The target was the sulfurtransferase TusB from Gammaproteobacteria, possibly one domain of it, and the binder was an 88-residue minibinder.

Target sequence: MLHTVNKSPLTSSCLNNCLRAIGDNDGLLLIEDGVYGADKHQGLKLKPLPSGITVYALKADVEARGLMGRLSEDVRVIDDQEFVDLVVSHNASQSWY

Starting binder sequence: MSEEEEVLESKNGALRIIVRRRRGDGDDDDDEIQVRFELDRERLSLDVLREAAREFREQLKEAKGNPSLEDVLRLQRRVFRILEERIQ

Backbone model:
Amino acid sequence: MLHTVNKSPLTSSCLNNCLRAIGDNDGLLLIEDGVYGADKHQGLKLKPLPSGITVYALKADVEARGLMGRLSEDVRVIDDQEFVDLVVSHNASQSWY
Amino acid sequence: MSEEEEVLESKNGALRIIVRRRRGDGDDDDDEIQVRFELDRERLSLDVLREAAREFREQLKEAKGNPSLEDVLRLQRRVFRILEERIQ
Repeated sequence: MLHTVNKSPLTSSCLNNCLRAIGDNDGLLLIEDGVYGADKHQGLKLKPLPSGITVYALKADVEARGLMGRLSEDVRVIDDQEFVDLVVSHNASQSWY
Repeated sequence: MSEEEEVLESKNGALRIIVRRRRGDGDDDDDEIQVRFELDRERLSLDVLREAAREFREQLKEAKGNPSLEDVLRLQRRVFRILEERIQ
């Protein structure tokens, strides 16, 4: 399962709700204001994560918010082509609004 | 809590789009909308899978911010119509 979250954990419970449902070897993709969930200085609740979880952030959204130097080390920044390939590699994608 | 669900499924079952709304206990701001996008990678060619993923990506761009359930359903029904003819 690939999960997408588009809202900031500072203003919405969507990321927290996703993390309660996320399973082993799932992917988490942060887009739009959701990329604030990867800001290492916010002390945000990417913890605890099930084993094998990869956290992605969409490059355009990270750059637009000035976060390139502020992301947690384990977050992988991806472009639109990598997003397409990521969706193809999962049987299902779930968006949290 | 109440939950609402709409399922869009192709005739052969290779594409499913599931839209759920879970209402919160109090205010309308507590509502949660989930969209599940399921592709059968065993039955679909890589070209069709990539096309479906691109449509999914495009609808995410249109669903910016805090979309209403009606907005989400409208977008998912459009994505479904586009893909259904190709999936057979």

All structures and all effects on binding described here were computed by a structure prediction model; none was measured in a laboratory.

## Variant 1: Pro67His

Next to the parent sequence, here the starting design, the Pro67His variant was predicted to bind the target worse. Binder Pro67, in the loop after the first helix, had rested against target Tyr97. His67 found no lasting partner, and binder Asn66 lost its packing on target Lys7, although binder Gln59 gained a hydrogen bond to Tyr97. The likely reason is the loss of proline's nonpolar contact with the aromatic ring. The starting design remained the parent.

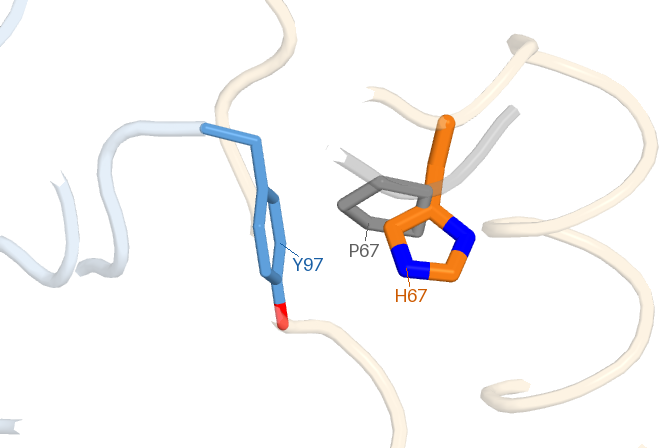
Close-up of Pro67His, with the old side chain gray, the new one orange and the target's Tyr97 blue. Only one of the repeated predictions is pictured each time, with dashes for its possible hydrogen bonds; some don't hold up in repeat predictions, and the text doesn't count them.

## Variant 2: Leu49Phe and Arg57Lys

Incorporating Leu49Phe with Arg57Lys was predicted to reduce affinity by a large margin. Both positions lie on the binder's first helix. Residue 49 packed on target Val88 before and after, and residue 57 kept both its salt bridge with target Asp80 and its packing on Phe83. The listed contacts therefore do not explain so large a drop, and the pair cannot be separated. The parent sequence was unchanged.

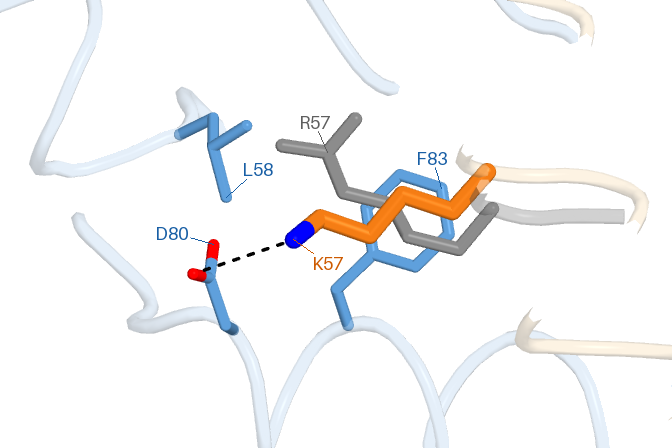
Close-up of Arg57Lys, with target residues Leu58, Asp80 and Phe83.

## Variant 3: Glu32Lys, Arg41Leu, Leu60Ile and Asn66Glu

Introducing these four substitutions into the binder decreased its predicted affinity for the target greatly. In the parent sequence, Glu32 packed on target Asn17 and Trp96, Arg41 hydrogen-bonded to the backbone of Ser89, Leu60 packed on Ile31 and Phe83, and Asn66 hydrogen-bonded to Lys7. The model could not place any of the four replacements reliably. One plausible contributor is that leucine cannot replace arginine's hydrogen bond, but the shares of the four remain unknown. None was carried forward.

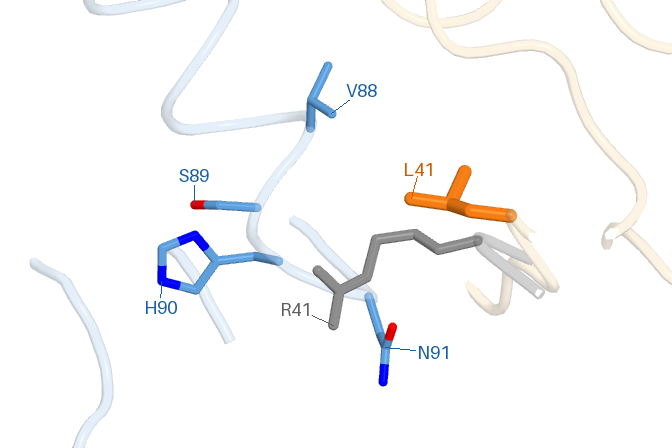
Close-up of Arg41Leu, the variant laid onto the earlier design's pose, with target residues Val88, Ser89, His90 and Asn91.

## Variant 4: Phe37Leu, Arg41Asn, Arg57His and Leu60Tyr

What this foursome did, basically, was leave predicted binding about as it was. Residue 37 kept its backbone pairing with target Ser93. Asn41 made only light contact with Val88 and Asn91, and His57 gave up the salt bridge with Asp80 while packing on Phe83 and Val87. Tyr60, by contrast, packed on a broad patch from Thr4 to Asn6 and from Ser95 to Tyr97, and added hydrogen bonds there. The large, partly polar tyrosine may have offset the losses elsewhere. The parent sequence stayed in place.

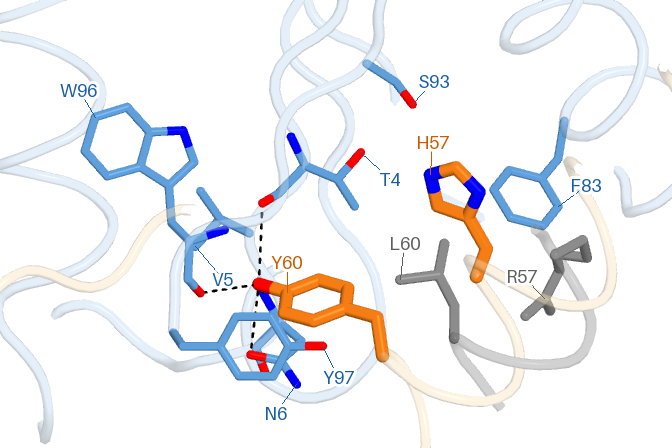
Close-up of Leu60Tyr and Arg57His, with target residues Thr4, Val5, Asn6, Phe83, Ser93, Trp96 and Tyr97.

## Variant 5: Arg41Ser and Pro67Tyr

The predicted affinity conferred by Arg41Ser plus Pro67Tyr trailed that of the parent sequence by a wide margin. Ser41 exchanged arginine's contacts with target Ser89, His90 and Asn91 for a single hydrogen bond to Asn91. Tyr67 packed on Asn6, Glu32 and Tyr97 and hydrogen-bonded to Glu32. Yet the whole binder shifted, and binder Phe56 lost Val87 and Ser93. The new tyrosine contacts probably did not repay that disruption; which substitution caused it is unclear. Both were dropped.

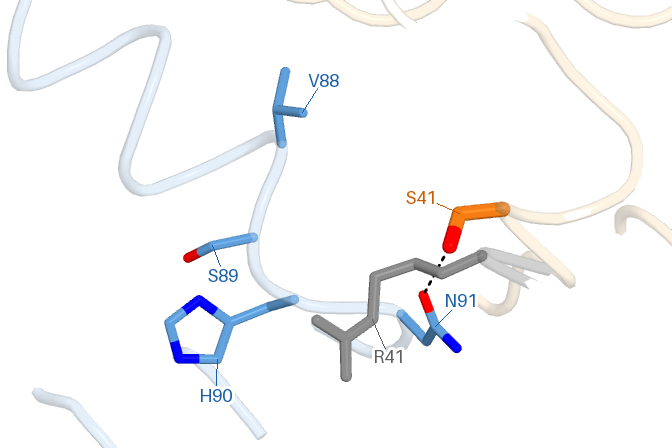
Close-up of Arg41Ser, with target residues Val88, Ser89, His90 and Asn91.

## Variant 6: Leu60Ala

Next to the parent sequence, the Leu60Ala variant was predicted to bind the target worse. Leu60, on the binder's first helix, had packed on target Ile31 and Phe83. Ala60 kept Ile31 but lost Phe83, while its backbone gained a hydrogen bond to Asn6. Nearby, binder Phe56 also let go of Phe83 and Val87. Alanine is probably too small to fill the space leucine had occupied. Leu60 was retained.

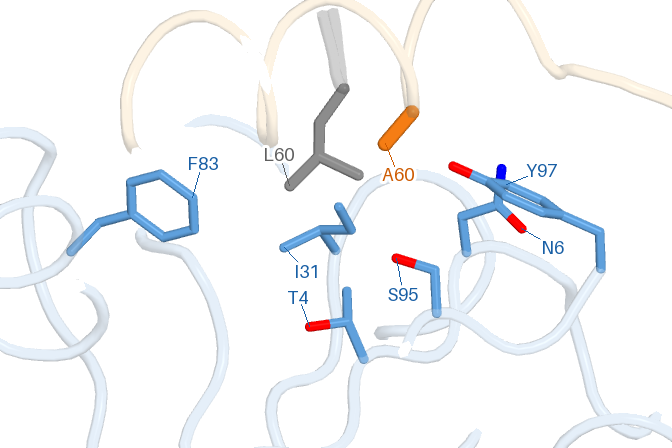
Close-up of Leu60Ala, with target residues Thr4, Asn6, Ile31, Phe83, Ser95 and Tyr97.

## Variant 7: Gln34Ser and Ala53Ile

Incorporating Gln34Ser and Ala53Ile was predicted to reduce affinity strongly. On the binder's edge strand, Gln34 had hydrogen-bonded to target Gln94 and packed on Trp96; Ser34 only packed on Gln94. On the helix, Ile53 held Val87 but lost Val84, and binder Phe56 lost all three of its partners. Serine's small, polar side chain probably offers little to Trp96, though the isoleucine may matter as much. The parent sequence was kept.

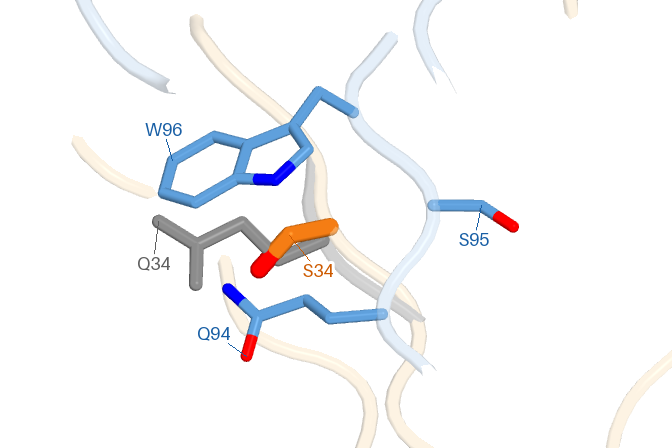
Close-up of Gln34Ser, with target residues Gln94, Ser95 and Trp96.

## Variant 8: Arg36Lys, Leu39Ser, Arg54Ile and Phe56Ser

Introducing these four substitutions into the binder decreased its predicted affinity for the target. Lys36 and Ile54 made only slight contact with the target, and Ser39 kept the backbone pairing with Asn91. The clearest change was at residue 56: the phenylalanine had packed on Phe83, Val87 and Ser93, whereas the serine held nothing steadily. Losing that aromatic surface is a reasonable explanation, but not an isolated one. All four were discarded.

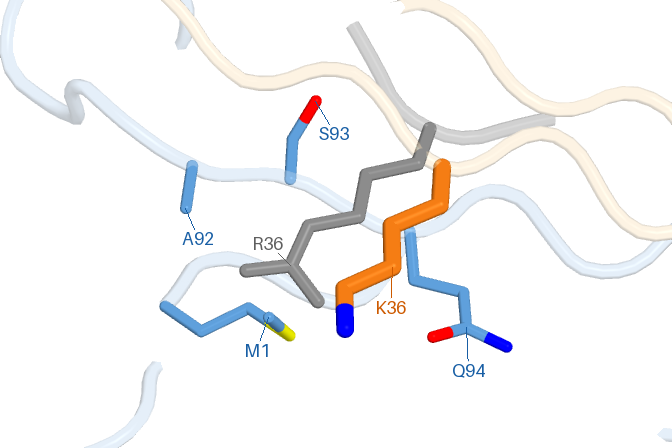
Close-up of Arg36Lys, with target residues Met1, Ala92, Ser93 and Gln94.

## Variant 9: Phe37Trp

What Phe37Trp did, basically, was boost predicted binding. Residue 37 sits on the binder's edge strand, and its backbone paired with target Ser93 both before and after. No new contact was listed for the tryptophan itself. Around it, binder Arg36 gained packing on Gln94, while Val84 was contacted by Arg57 instead of Arg50. These small changes do not clearly account for the gain. Phe37Trp was carried forward into a new parent sequence.

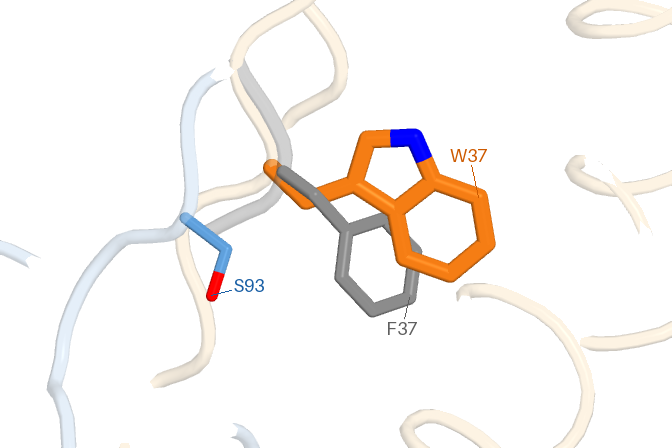
Close-up of Phe37Trp, with target residue Ser93.

## Variant 10: Leu39Ile

The predicted affinity conferred by Leu39Ile trailed that of the parent sequence by a large margin. Residue 39, near the end of the same strand, kept its backbone hydrogen bonding with target Asn91. Elsewhere, contacts were traded: Arg57 gained a salt bridge with Asp80 while Lys61 lost one, and Phe56 let go of Thr4. Nothing here explains so large an effect from so conservative a substitution. Leu39 stayed.

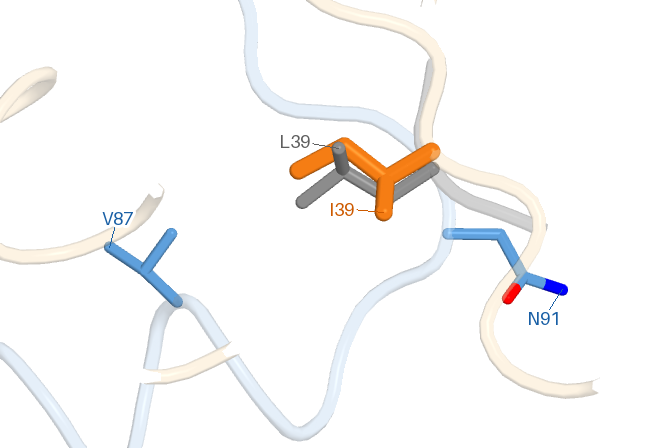
Close-up of Leu39Ile, with target residues Val87 and Asn91.

## Variant 11: Glu38Pro and Arg50Ser

Next to the parent sequence, the Glu38Pro and Arg50Ser variant was predicted to bind the target worse. Residue 38 touched target Asn91 and Ala92 only lightly in either form. Arg50, on the helix, had formed a salt bridge with Asp85; Ser50 merely grazed Val84 and Val88. The lost charge pairing probably contributed, although the proline cannot be excluded. The parent sequence did not change.

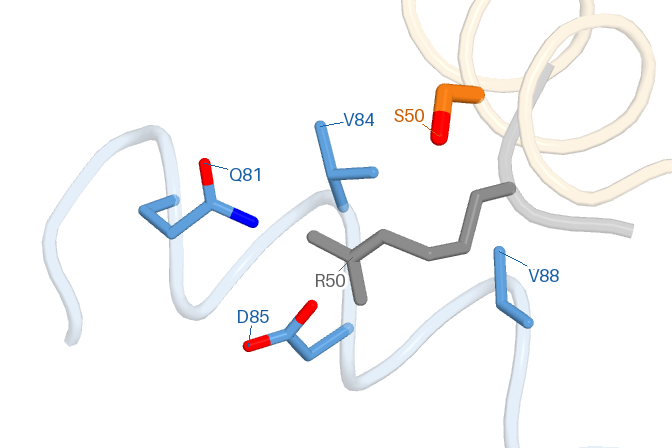
Close-up of Arg50Ser, with target residues Gln81, Val84, Asp85 and Val88.

## Variant 12: Phe56Val, Gln59Ala, Leu60Ile and Ala63Ser

Incorporating these four helix substitutions was predicted to reduce affinity severely. Phe56 had packed on target Thr4, Phe83, Val87 and Ser93; Val56 only brushed Tyr97. Ile60 kept Ile31 but exchanged Phe83 for Glu32 and Tyr97, and neither Ala59 nor Ser63 held a steady contact. The smaller valine probably could not cover the surface phenylalanine had covered, but the other three changed too. None was kept.

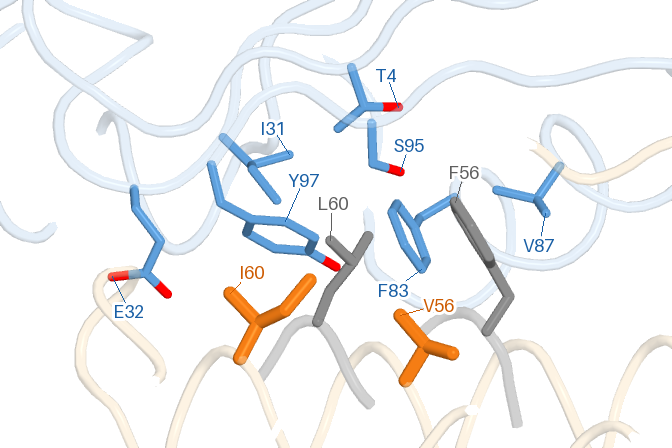
Close-up of Leu60Ile and Phe56Val, with target residues Thr4, Ile31, Glu32, Phe83, Val87, Ser95 and Tyr97.

## Variant 13: Gln34Thr, Arg50Tyr, Leu60Gln and Lys64Arg

Introducing these four substitutions into the binder increased its predicted affinity for the target. Thr34 lost glutamine's hydrogen bond but still packed on Gln94 and Trp96. Tyr50 exchanged the salt bridge with Asp85 for a hydrogen bond and packed on Val84 and Val88. Gln60 still packed on Ile31 and Phe83 and added hydrogen bonds to Thr4 and Ser95. Arg64 touched Asn6 and Glu32 lightly. Side chains combining nonpolar packing with hydrogen bonding may suit this mixed surface, though no single substitution can claim the gain. All four entered the new parent sequence.

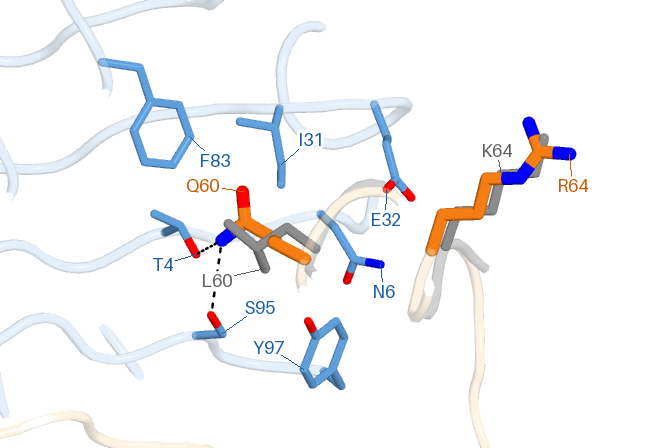
Close-up of Leu60Gln and Lys64Arg, with target residues Thr4, Asn6, Ile31, Glu32, Phe83, Ser95 and Tyr97.

## Variant 14: Met1Gly and Ile33Leu

What Met1Gly and Ile33Leu did together, basically, was boost predicted binding. Binder residue 1 had no steady target contact in either form. Leu33, on the edge strand, kept isoleucine's backbone pairing with target Tyr97 and its packing there. Binder Asp30 gained hydrogen bonds to the side chain and backbone of Ser13, which may have helped, but the contacts do not show which substitution was responsible. Both were carried forward into the parent sequence.

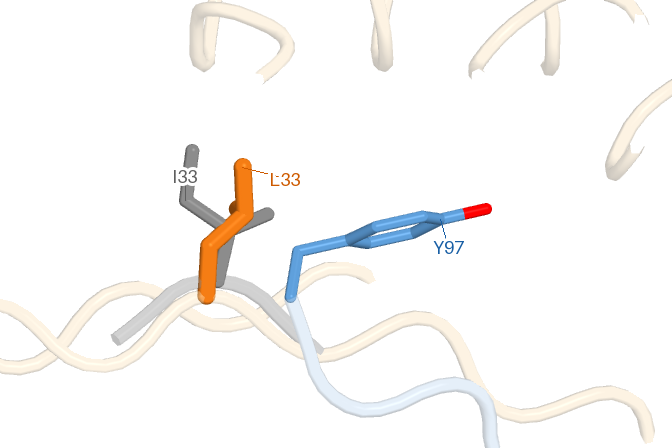
Close-up of Ile33Leu, with target residue Tyr97.

## Variant 15: Ala53Arg, Phe56Trp, Arg64Gln and Gly65Asn

The predicted affinity conferred by this set trailed that of the parent sequence by far. Arg53 gained a salt bridge with target Asp80 and packed on Phe83 and Val84. Trp56, however, left Phe83, Val87 and Ser93 for Ser95 and Tyr97. The backbone of residue 65 exchanged its hydrogen bonds to Asn6 and Glu32 for one to Lys7, and Gln64 had no steady contact. The bulkier tryptophan may not have fitted phenylalanine's place, but the set does not isolate it. The parent sequence was retained.

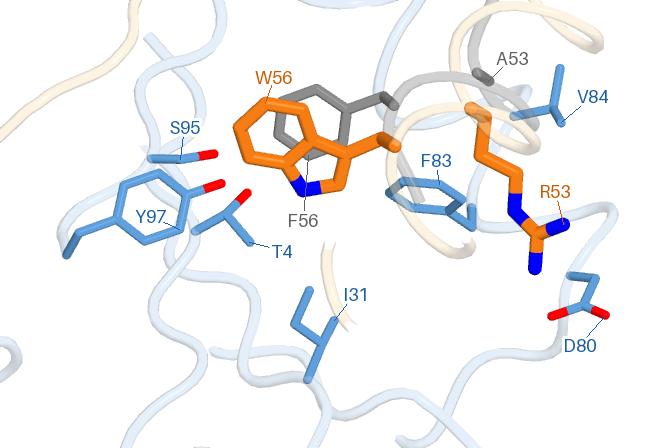
Close-up of Phe56Trp and Ala53Arg, the old binder laid onto the new pose, with target residues Thr4, Ile31, Asp80, Phe83, Val84, Ser95 and Tyr97.

## Variant 16: Glu32Ile, Arg36Asn, Trp37Ser and Gly65Glu

Next to the parent sequence, this variant was predicted to bind the target far worse. Ile32 packed on target Asn17 and Trp96, Asn36 exchanged packing on Met1, Ala92 and Gln94 for a hydrogen bond to Gln94, and Ser37 kept its backbone pairing. Glu65 lost glycine's backbone hydrogen bonds to Asn6 and Glu32 and sat close to Asp33. Repulsion between those two acids probably hurt, alongside undetermined effects of the other three. All were rejected.

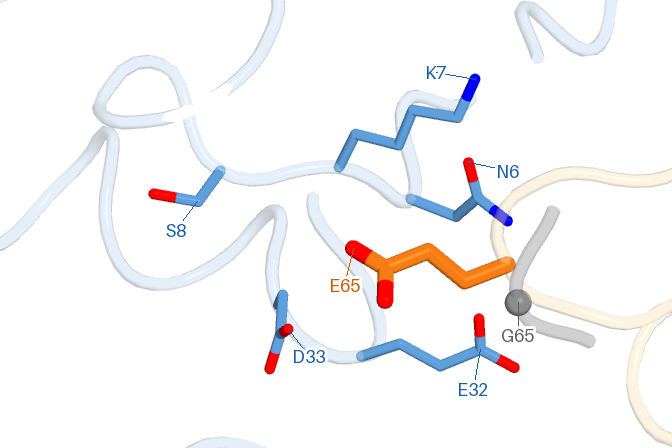
Close-up of Gly65Glu, with target residues Asn6, Lys7, Ser8, Glu32 and Asp33.

## Variant 17: Glu38Lys

Incorporating Glu38Lys was predicted to leave affinity essentially unaltered. Residue 38, on the edge strand, made only light contact with target Asn91 and Ala92, and the lysine did the same. Neither of those neighbors is charged, so reversing the charge probably mattered little. The parent sequence kept its glutamate.

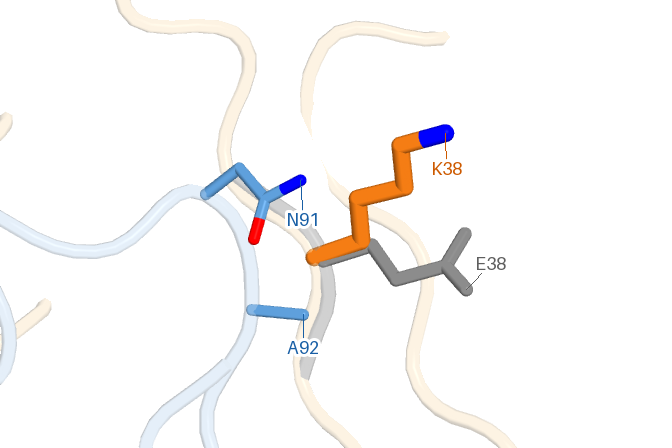
Close-up of Glu38Lys, with target residues Asn91 and Ala92.

## Variant 18: Trp37Phe, Leu39Lys, Val48Ile and Phe56Lys

Introducing these four substitutions into the binder decreased its predicted affinity for the target. Phe37 kept the backbone pairing with Ser93, and residue 48 had no steady contact in either form. Lys39 gained hydrogen bonds to the backbone of target Val87 and His90 and packed on Val87 and Val88. Lys56 gave up Phe83, Val87 and Ser93 for a hydrogen bond to Ser95. A charged lysine probably suits that partly nonpolar site poorly, though the effects remain entangled. The parent sequence stood.

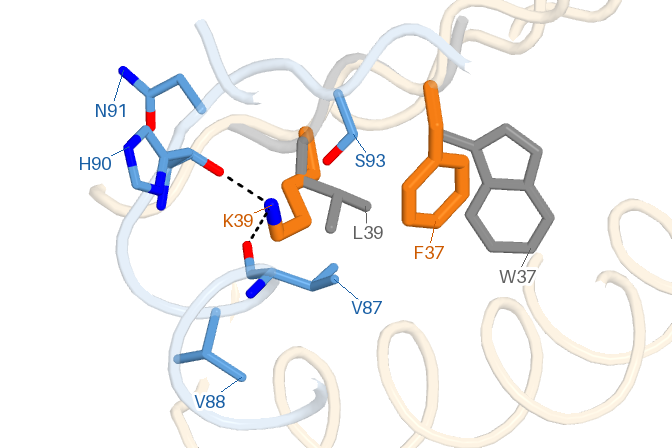
Close-up of Leu39Lys and Trp37Phe, with target residues Val87, Val88, His90, Asn91 and Ser93.

## The final design and what the target wants

The best design overall was the one reached with Met1Gly and Ile33Leu, which also carried Phe37Trp, Gln34Thr, Arg50Tyr, Leu60Gln and Lys64Arg. It was predicted to bind far better than the starting design.

Final binder sequence: GSEEEEVLESKNGALRIIVRRRRGDGDDDDDELTVRWELDRERLSLDVLYEAAREFREQQKEARGNPSLEDVLRLQRRVFRILEERIQ

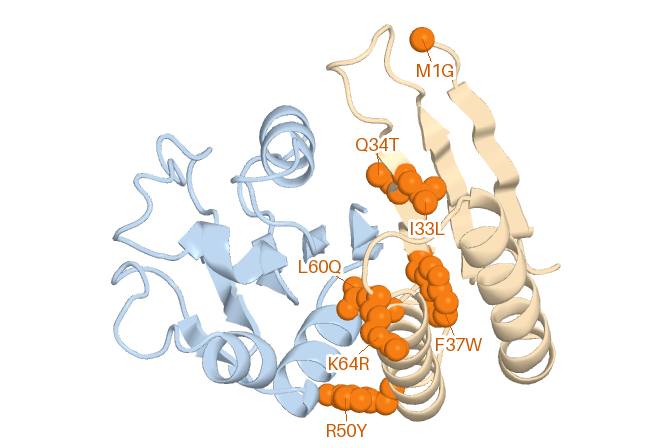
The whole final complex, target pale blue and binder pale orange, with the side chains that differ from the start as orange spheres.

The predictions favored a binder that pairs an edge strand, residues 33 to 39, with target residues 91 to 97, and lays a helix over Phe83, Val84 and Val87. On the strand, tryptophan at 37 was favored on its own evidence, and leucine at 39 should be kept: isoleucine alone was costly, and serine and lysine appeared only in losing groups. Leucine at 33 and threonine at 34 were compatible with gains, while position 38 tolerated a change of charge.

On the helix, phenylalanine at 56 looked valuable, since serine, valine, tryptophan and lysine all came in losing groups, though none was tested alone. Position 60 needed more than alanine; glutamine arrived with a gain, tyrosine with no net change. Tyrosine at 50, able to pack on the valines and hydrogen-bond to Asp85, also came with a gain. A positive charge at 57 can pair with Asp80, but keeping that pair did not guarantee good predicted binding.

In the following loop, proline at 67 was preferred to histidine, and glycine at 65 looked worth keeping, as both groups that replaced it fell far behind. An acid there risks repulsion from Asp33. On the whole, the predictions favor preserving the strand pairing and the aromatic packing, and adding polar groups only where they keep nonpolar contact as well.